Q: The target is acyl carrier protein from the Terrabacteria group: MAVYDKIKQLIIDELSVDESKISPNARLVEDLGADSIDAVELIMKVEDEFNVQISDEVLQSIKTVNDLVAYLENNK

The starting binder is a nanobody, numbered sequentially: QVQLQESGGGLVQPGGSLRLSCAASGSGASSADIGWYRQPPGKQREWVATITATGTLYYADSVKGRFAISRDNAKNTVYLQMNDLKPEDTAVYYCNAVYGDDSSWGQGTQVTVSS

Co-folded model of the target and the binder:
């Protein structure tokens, strides 16, 4: 399963958003409605799924679904 | 802010091809992630394909192998080559640009696939 597909499923599960709203360009907060608690919970699930740690500095740069996917592709 | 203009839509028979263009202008146009979306009649808008600023390509499962997205940075234009078109591809096609915190949409171009 590609990284994008795994991230998409985690977003559906953690943010309870309609699959149709999810795309690489979708912004986690503005388009998908993640509040700060949702964002932390999503990141924790991503870290667990991919066995990585995402620093606070990196989290500041992650705005879209693709930002997260690209980070994971480069750090797996 | 990025401004977008779609073109290239039209009427085509099943099995035919069209190439859509998304001309981008304004601050950040060459550095934006550009996505194509479509809204079929009576349905919600759905994502089709994305080309990132770094050139990574993504496709929705429904169009993989039939559609190809590309970017000409010299013209700040993103193309969607649509091959083997089917009636279910009928929709208004929109492009979207994301640059920094900004998200911009074009006005759309109609694609109709009918015999």
């Amino acid at each position: 399963m590609a990284v994008y597909d795994k991230i998409k499923q985690l977003i559906i599960d953690e943010l309870s958003v309609d699959e149709s709203k999810i795309s690489p360009n979708a912004r986690l907060v503005e388009d998908l409605g993640a509040d700060s608690i949702d964002a932390v919970e999503l990141i924790m699930k991503v870290e667990d799924e991919f066995n990585v740690q995402i620093s606070d500095e990196v989290l500041q740069s992650i705005k879209t679904v693709n930002d997260l996917v690209a980070y994971l592709e480069n750090n797996k | 802010q990025v401004q977008l203009q779609e073109s290239g839509g039209g009427l085509v028979q099943p099995g035919g091809s069209l190439r859509l263009s998304c001309a981008a202008s304004g601050s950040g146009a060459s550095s934006a992630d550009i996505g194509w979306y479509r809204q079929p009649p009576g349905k919600q808008r759905e994502w089709v394909a994305t080309i990132t600023a770094t050139g990574t390509l993504y496709y929705a499962d429904s169009v993989k192998g039939r559609f190809a997205i590309s970017r000409d940075n010299a013209k700040n234009t993103v193309y969607l080559q649509m091959n083997d078109l089917k009636p279910e591809d009928t929709a208004v096609y929109y492009c979207n640009a994301v640059y920094g915190d900004d998200s911009s949409w074009g006005q759309g171009t109609q694609v109709t696939v009918s015999s």

A: All structures and outcomes here come from computation, not experiment.

Q: Binder Ser103, in CDR3, rests against target Arg27. Which is predicted to bind more tightly, the serine 103 to aspartate mutant or its parent, the starting design?

A: The parent, which stays. The mutant cannot be placed reliably on the target, so no contacts explain why an acid beside arginine fails to help.

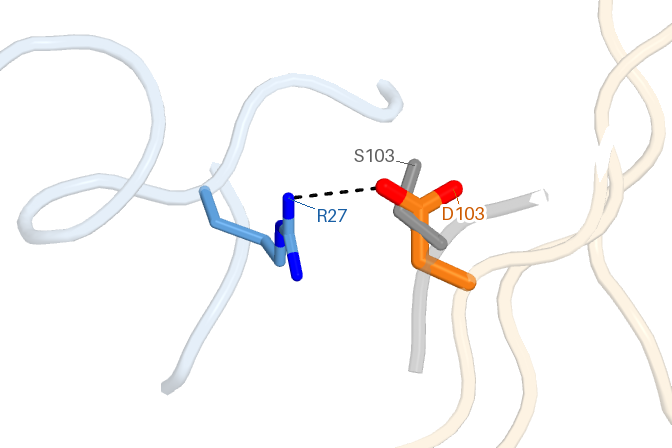
Serine 103 to aspartate beside target Arg27, with the old side chain gray, the new one orange and the target blue. The close-ups each come from a single predicted structure, whose polar contacts are dashed; the discussion ignores those that don't recur across predictions.

Q: Binder Ser31, in CDR1, has no steady target contact. Is serine 31 to leucine enhancing, neutral or detrimental?

A: Neutral for predicted affinity, so the parent stays. Leucine finds no steady partner either. Binder Asp33 is no longer close to the like-charged target Asp67, without evident benefit.

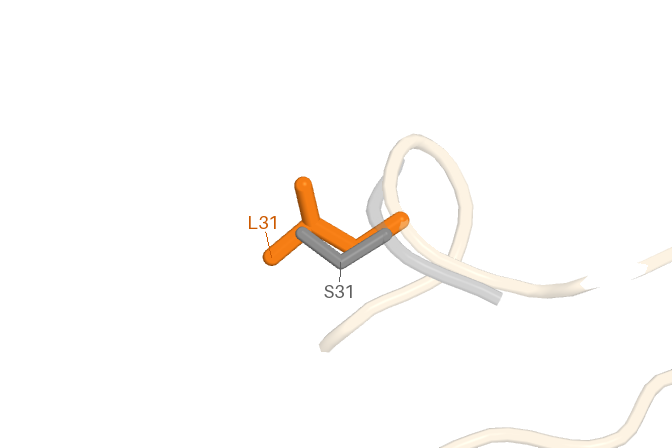
Serine 31 to leucine, with no target residue near enough to draw.

Q: In CDR3, Asp101 has a backbone hydrogen bond to target Arg27 and a salt bridge to target Lys63, and lies near target Glu30. What would you anticipate from aspartate 101 to threonine?

A: An improvement in predicted binding, making this the new parent. Threonine keeps the backbone bond and leans on Lys63. Relief from Glu30's repulsion probably outweighs the lost salt bridge.

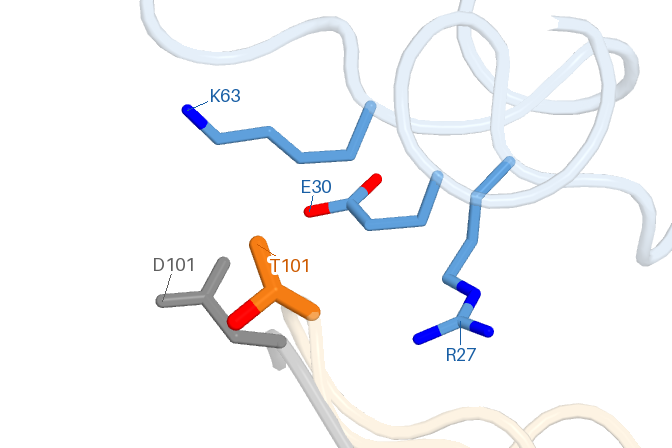
Aspartate 101 to threonine, with target Arg27, Glu30 and Lys63.

Q: Val98, in CDR3, sits against target Asn25 and Arg27. Could valine 98 to aspartate cost the binder some grip?

A: Yes, the modelled grip loosens greatly, and no dependable pose emerges. This spot may need nonpolar packing, whereas a carboxylate is costly to strip of water.

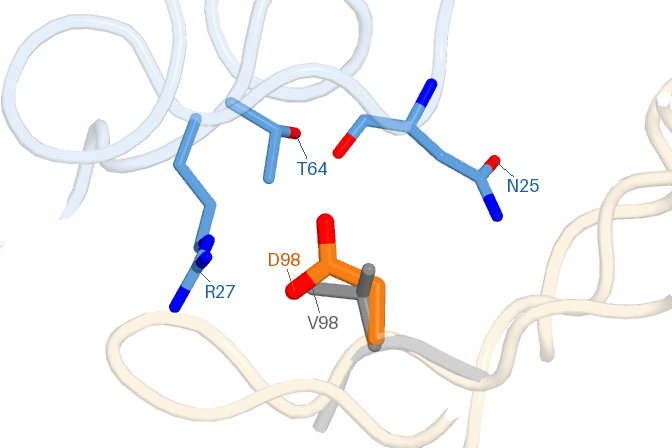
Valine 98 to aspartate, overlaid on the parent's pose, with target Asn25, Arg27 and Thr64.

Q: Thr52, in CDR2, grazes target Asn66, while binder Thr101 meets target Arg27 and Lys63. True or false: threonine 52 to serine plus threonine 101 to serine changes binding very little.

A: False; predicted binding improves, and both substitutions enter the parent. Ser52 still grazes Asn66, and Ser101 keeps the backbone bond to Arg27 but loses the Lys63 packing. These contacts neither explain the gain nor show which lost methyl group matters.

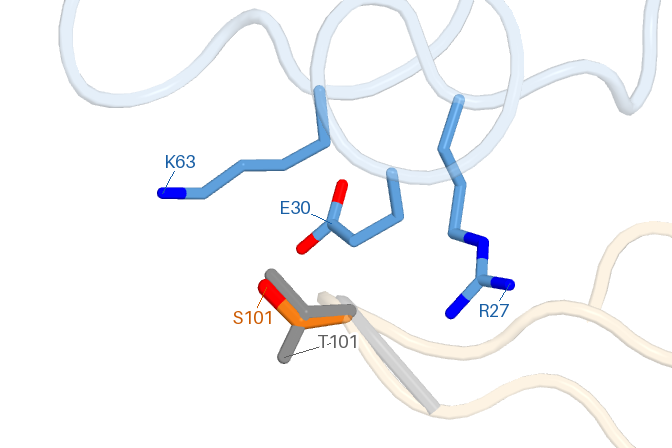
Threonine 101 to serine, with target Arg27, Glu30 and Lys63.

Q: Binder Ser103 still lies against target Arg27. Does serine 103 to arginine improve on the parent?

A: No, predicted binding declines sharply, leaving the pose uncertain. Charge repulsion is possible, but aspartate also does poorly, so limited room may be the common cause.

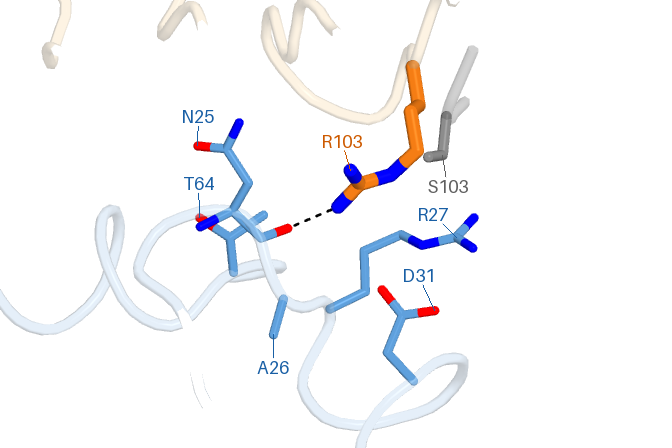
Serine 103 to arginine, with target Asn25, Arg27 and Asp31.

Q: Asp33, in CDR1, now hydrogen-bonds to target Asn66 and sits near target Asp67. Which binds more tightly, the aspartate 33 to serine mutant or the parent?

A: The mutant, by prediction, and it becomes the parent. Ser33 bonds to target Asn25 and Asn66, with a backbone bond to Asn25 as well. Elsewhere, hydrogen bonds from binder Thr50 to Asn25 and binder Tyr58 to Asn66 disappear. The small, neutral hydroxyl plausibly suits these amides while avoiding repulsion from Asp67.

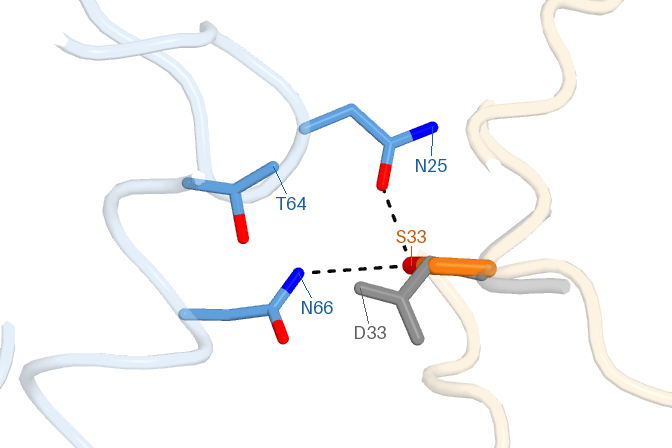
Aspartate 33 to serine, with target Asn25, Thr64 and Asn66.

Q: Gly35, in CDR1, just brushes target Asn25. How would you classify glycine 35 to lysine?

A: Strongly detrimental to predicted affinity, with no trustworthy placement. Glycine probably leaves space for the target's loop that a long, charged side chain would occupy.

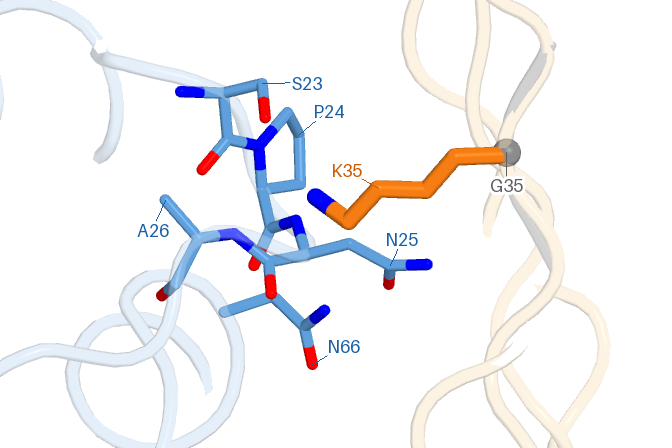
Glycine 35 to lysine, overlaid on the parent's pose, with target Ser23, Pro24 and Asn25.

Q: Thr50, in CDR2, touches target Pro24, and binder Val98 touches target Asn25. What would you expect from threonine 50 to methionine with valine 98 to asparagine?

A: A steep decline in computed binding, without a settled pose. Added length at 50 or polarity at 98 could disturb the packing, but this pair cannot separate them.

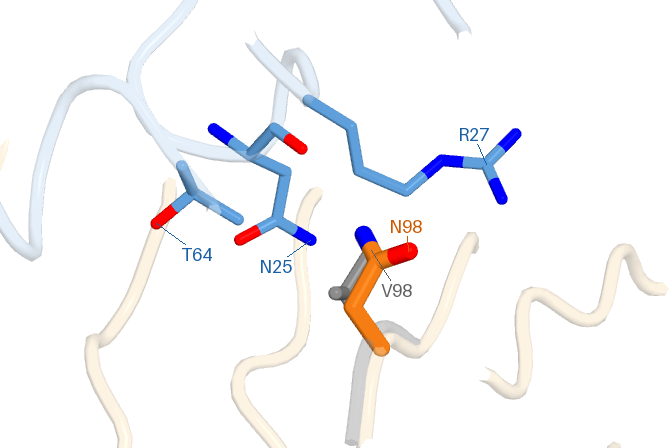
Valine 98 to asparagine, overlaid on the parent's pose, with target Asn25, Arg27 and Thr64.

Q: Binder Ser33 bonds to target Asn25 and Asn66, and Gly100, in CDR3, skims target Lys63. Could serine 33 to tyrosine with glycine 100 to glutamine weaken the hold?

A: Yes, the predicted hold is far weaker and the arrangement unclear. Both substitutions add bulk, so either might crowd the interface.

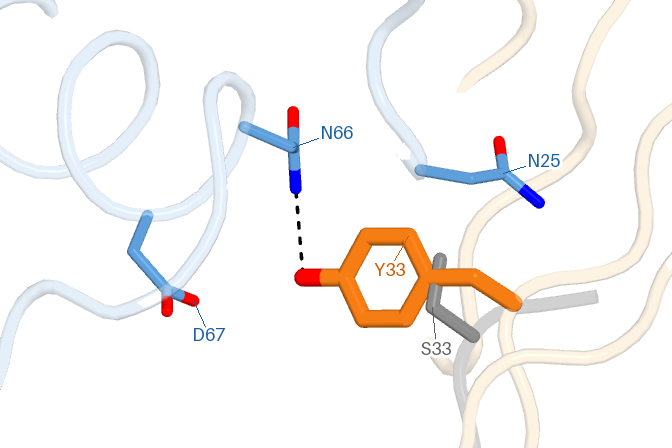
Serine 33 to tyrosine, with target Asn25, Asn66 and Asp67.

Q: True or false: serine 103 to glycine, where the binder meets target Arg27, makes little difference.

A: False; modelled binding deteriorates badly, with no reliable pose. Since removing the side chain hurts, as do aspartate and arginine, serine may offer just enough bulk to support Arg27 or steady its own loop.

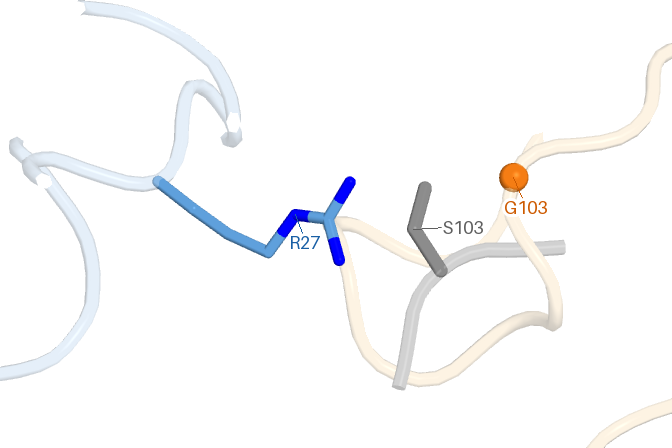
Serine 103 to glycine, overlaid on the parent's pose, with target Arg27.

Q: Binder Ser33 links target Asn25 and Asn66, while Asp102, in CDR3, has no steady partner. Does serine 33 to asparagine with aspartate 102 to glutamate improve binding?

A: No, predicted binding declines. Asn33 keeps only the backbone bond to Asn25, Glu102 lightly touches target Arg27, and binder Tyr58 regains its bond to Asn66. Losing serine's other hydrogen bonds is a likely cause, though neither substitution is isolated.

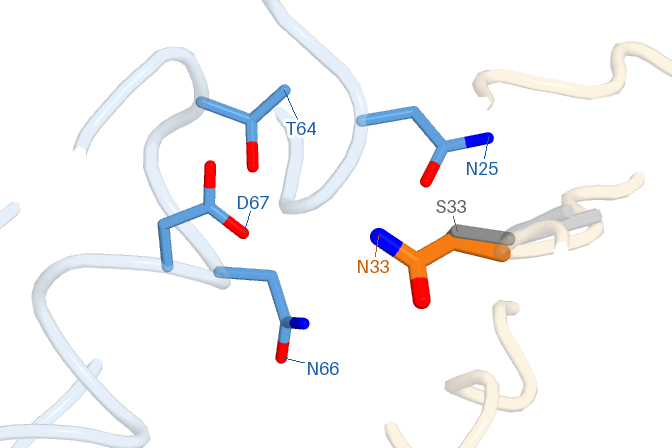
Serine 33 to asparagine, with target Asn25, Asn66 and Asp67.

Q: Binder Val98 rests on target Asn25. Which binds more tightly, the parent or the mutant with valine 98 to asparagine alone?

A: The parent, by a wide predicted margin, and the mutant has no convincing pose. This substitution therefore does harm without methionine at 50. Neutral asparagine fares badly like aspartate, suggesting that valine's nonpolar, branched shape matters.

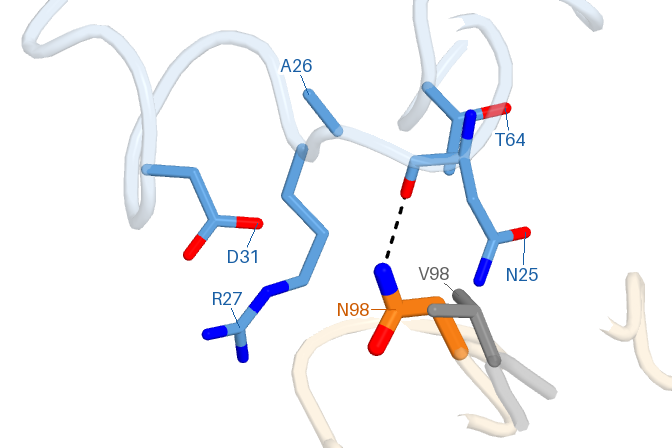
Valine 98 to asparagine, with target Asn25, Arg27 and Thr64.

Q: Binder Gly35 grazes target Asn25, and binder Ser103 meets target Arg27. How would you classify glycine 35 to arginine with serine 103 to glycine?

A: Severely detrimental in the prediction, with the placement unresolved. Glycine at 103 is already damaging alone, so arginine's share is unknown, though crowding is plausible.

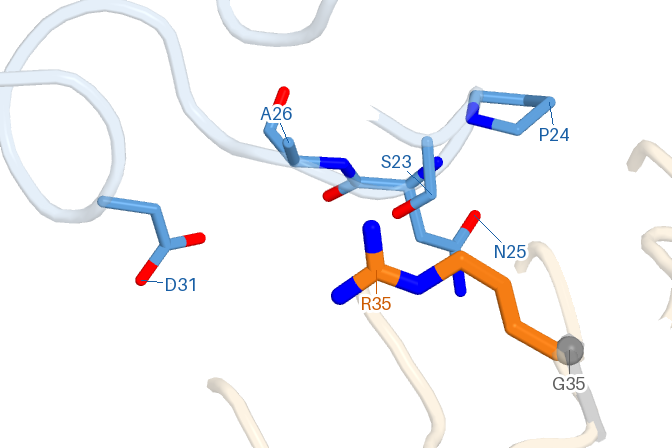
Glycine 35 to arginine, overlaid on the parent's pose, with target Pro24, Asn25 and Asp31.

Q: Binder Gly35 and, in CDR3, Ala97 both lightly touch target Asn25. What would you anticipate from glycine 35 to methionine with alanine 97 to leucine?

A: A large drop in expected binding, and no clear pose. Even uncharged bulk seems unwelcome around Asn25, although either substitution could be responsible.

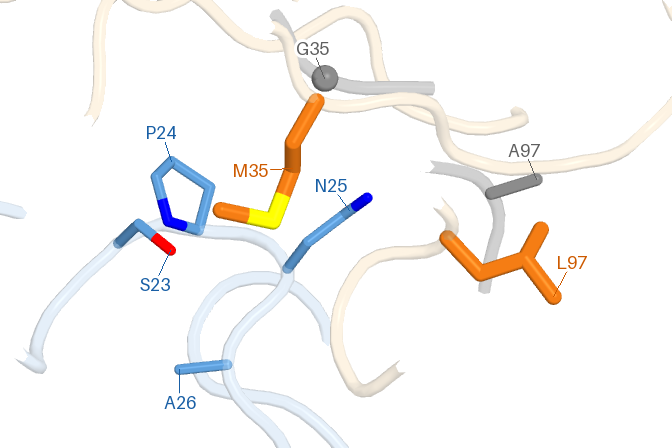
Glycine 35 to methionine and alanine 97 to leucine, overlaid on the parent's pose, with target Ser23, Pro24 and Asn25.

Q: Could serine 33 to tyrosine alone, where the binder bonds to target Asn25 and Asn66, cost some grip?

A: Yes, the computed grip loosens greatly, even with binder Gly100 intact. No firm pose emerges, but the ring probably cannot fit its hydroxyl where serine's sits.

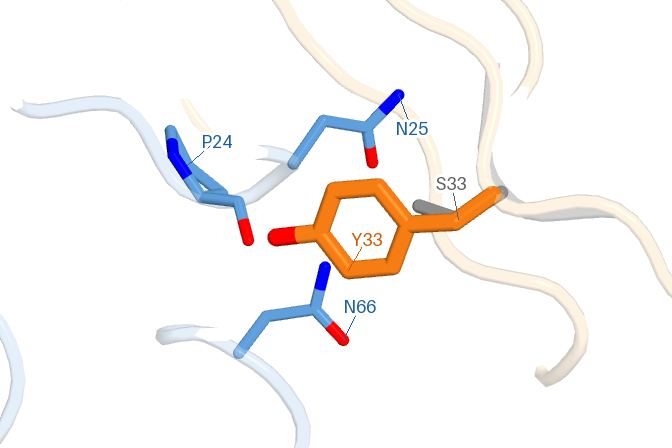
Serine 33 to tyrosine, overlaid on the parent's pose, with target Pro24, Asn25 and Asn66.

Q: Asn96, in CDR3, holds target Asn25 through backbone and side-chain hydrogen bonds. True or false: asparagine 96 to tyrosine changes binding very little.

A: False; predicted binding deteriorates sharply, and the mutant cannot be positioned with confidence. A bulky ring likely disrupts the close pairing of these asparagines.

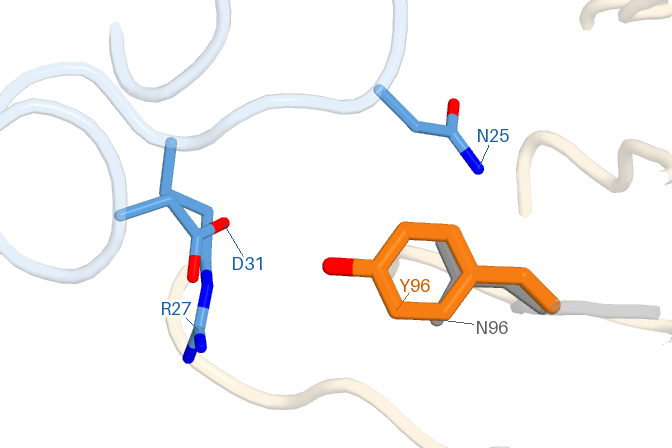
Asparagine 96 to tyrosine, overlaid on the parent's pose, with target Asn25, Arg27 and Asp31.

Q: Which design is best overall?

A: The one carrying aspartate 33 to serine, threonine 52 to serine and aspartate 101 to serine: QVQLQESGGGLVQPGGSLRLSCAASGSGASSASIGWYRQPPGKQREWVATISATGTLYYADSVKGRFAISRDNAKNTVYLQMNDLKPEDTAVYYCNAVYGSDSSWGQGTQVTVSS

It is predicted to bind far better than the starting design, with moderate confidence in the modelled interface.

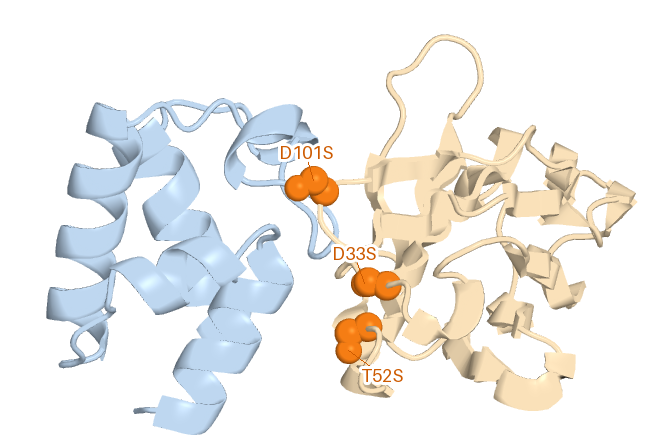
The final complex, with the target pale blue, the binder pale orange and side chains that differ from the start as orange spheres.

Q: What does this target want from a binder?

A: The predictions favor a close fit around the target loop from Ser23 to Asn25. Target Asn25 takes hydrogen bonds from the binder's compact, polar Ser33 and Asn96, and packing from its nonpolar Val98, while binder Gly35 apparently leaves room.

The binder's framework aromatics Tyr37 and Trp47 cover target Ser23, with Tyr37 also hydrogen-bonding to it. Binder Trp47, Thr50 and Tyr58 surround target Pro24, and Tyr58 reaches the target's helical Tyr4 and Asn66. None of these binder residues is varied alone, so their importance is inferred from contacts.

Near target Arg27, the predictions favor serine at binder position 103 and a small, neutral residue at 101 that keeps the backbone bond. They disfavor acids facing target Glu30 or Asp67, bulk at binder positions 33, 35 and 96, polar replacements at 98, and either enlarging or removing the side chain at 103.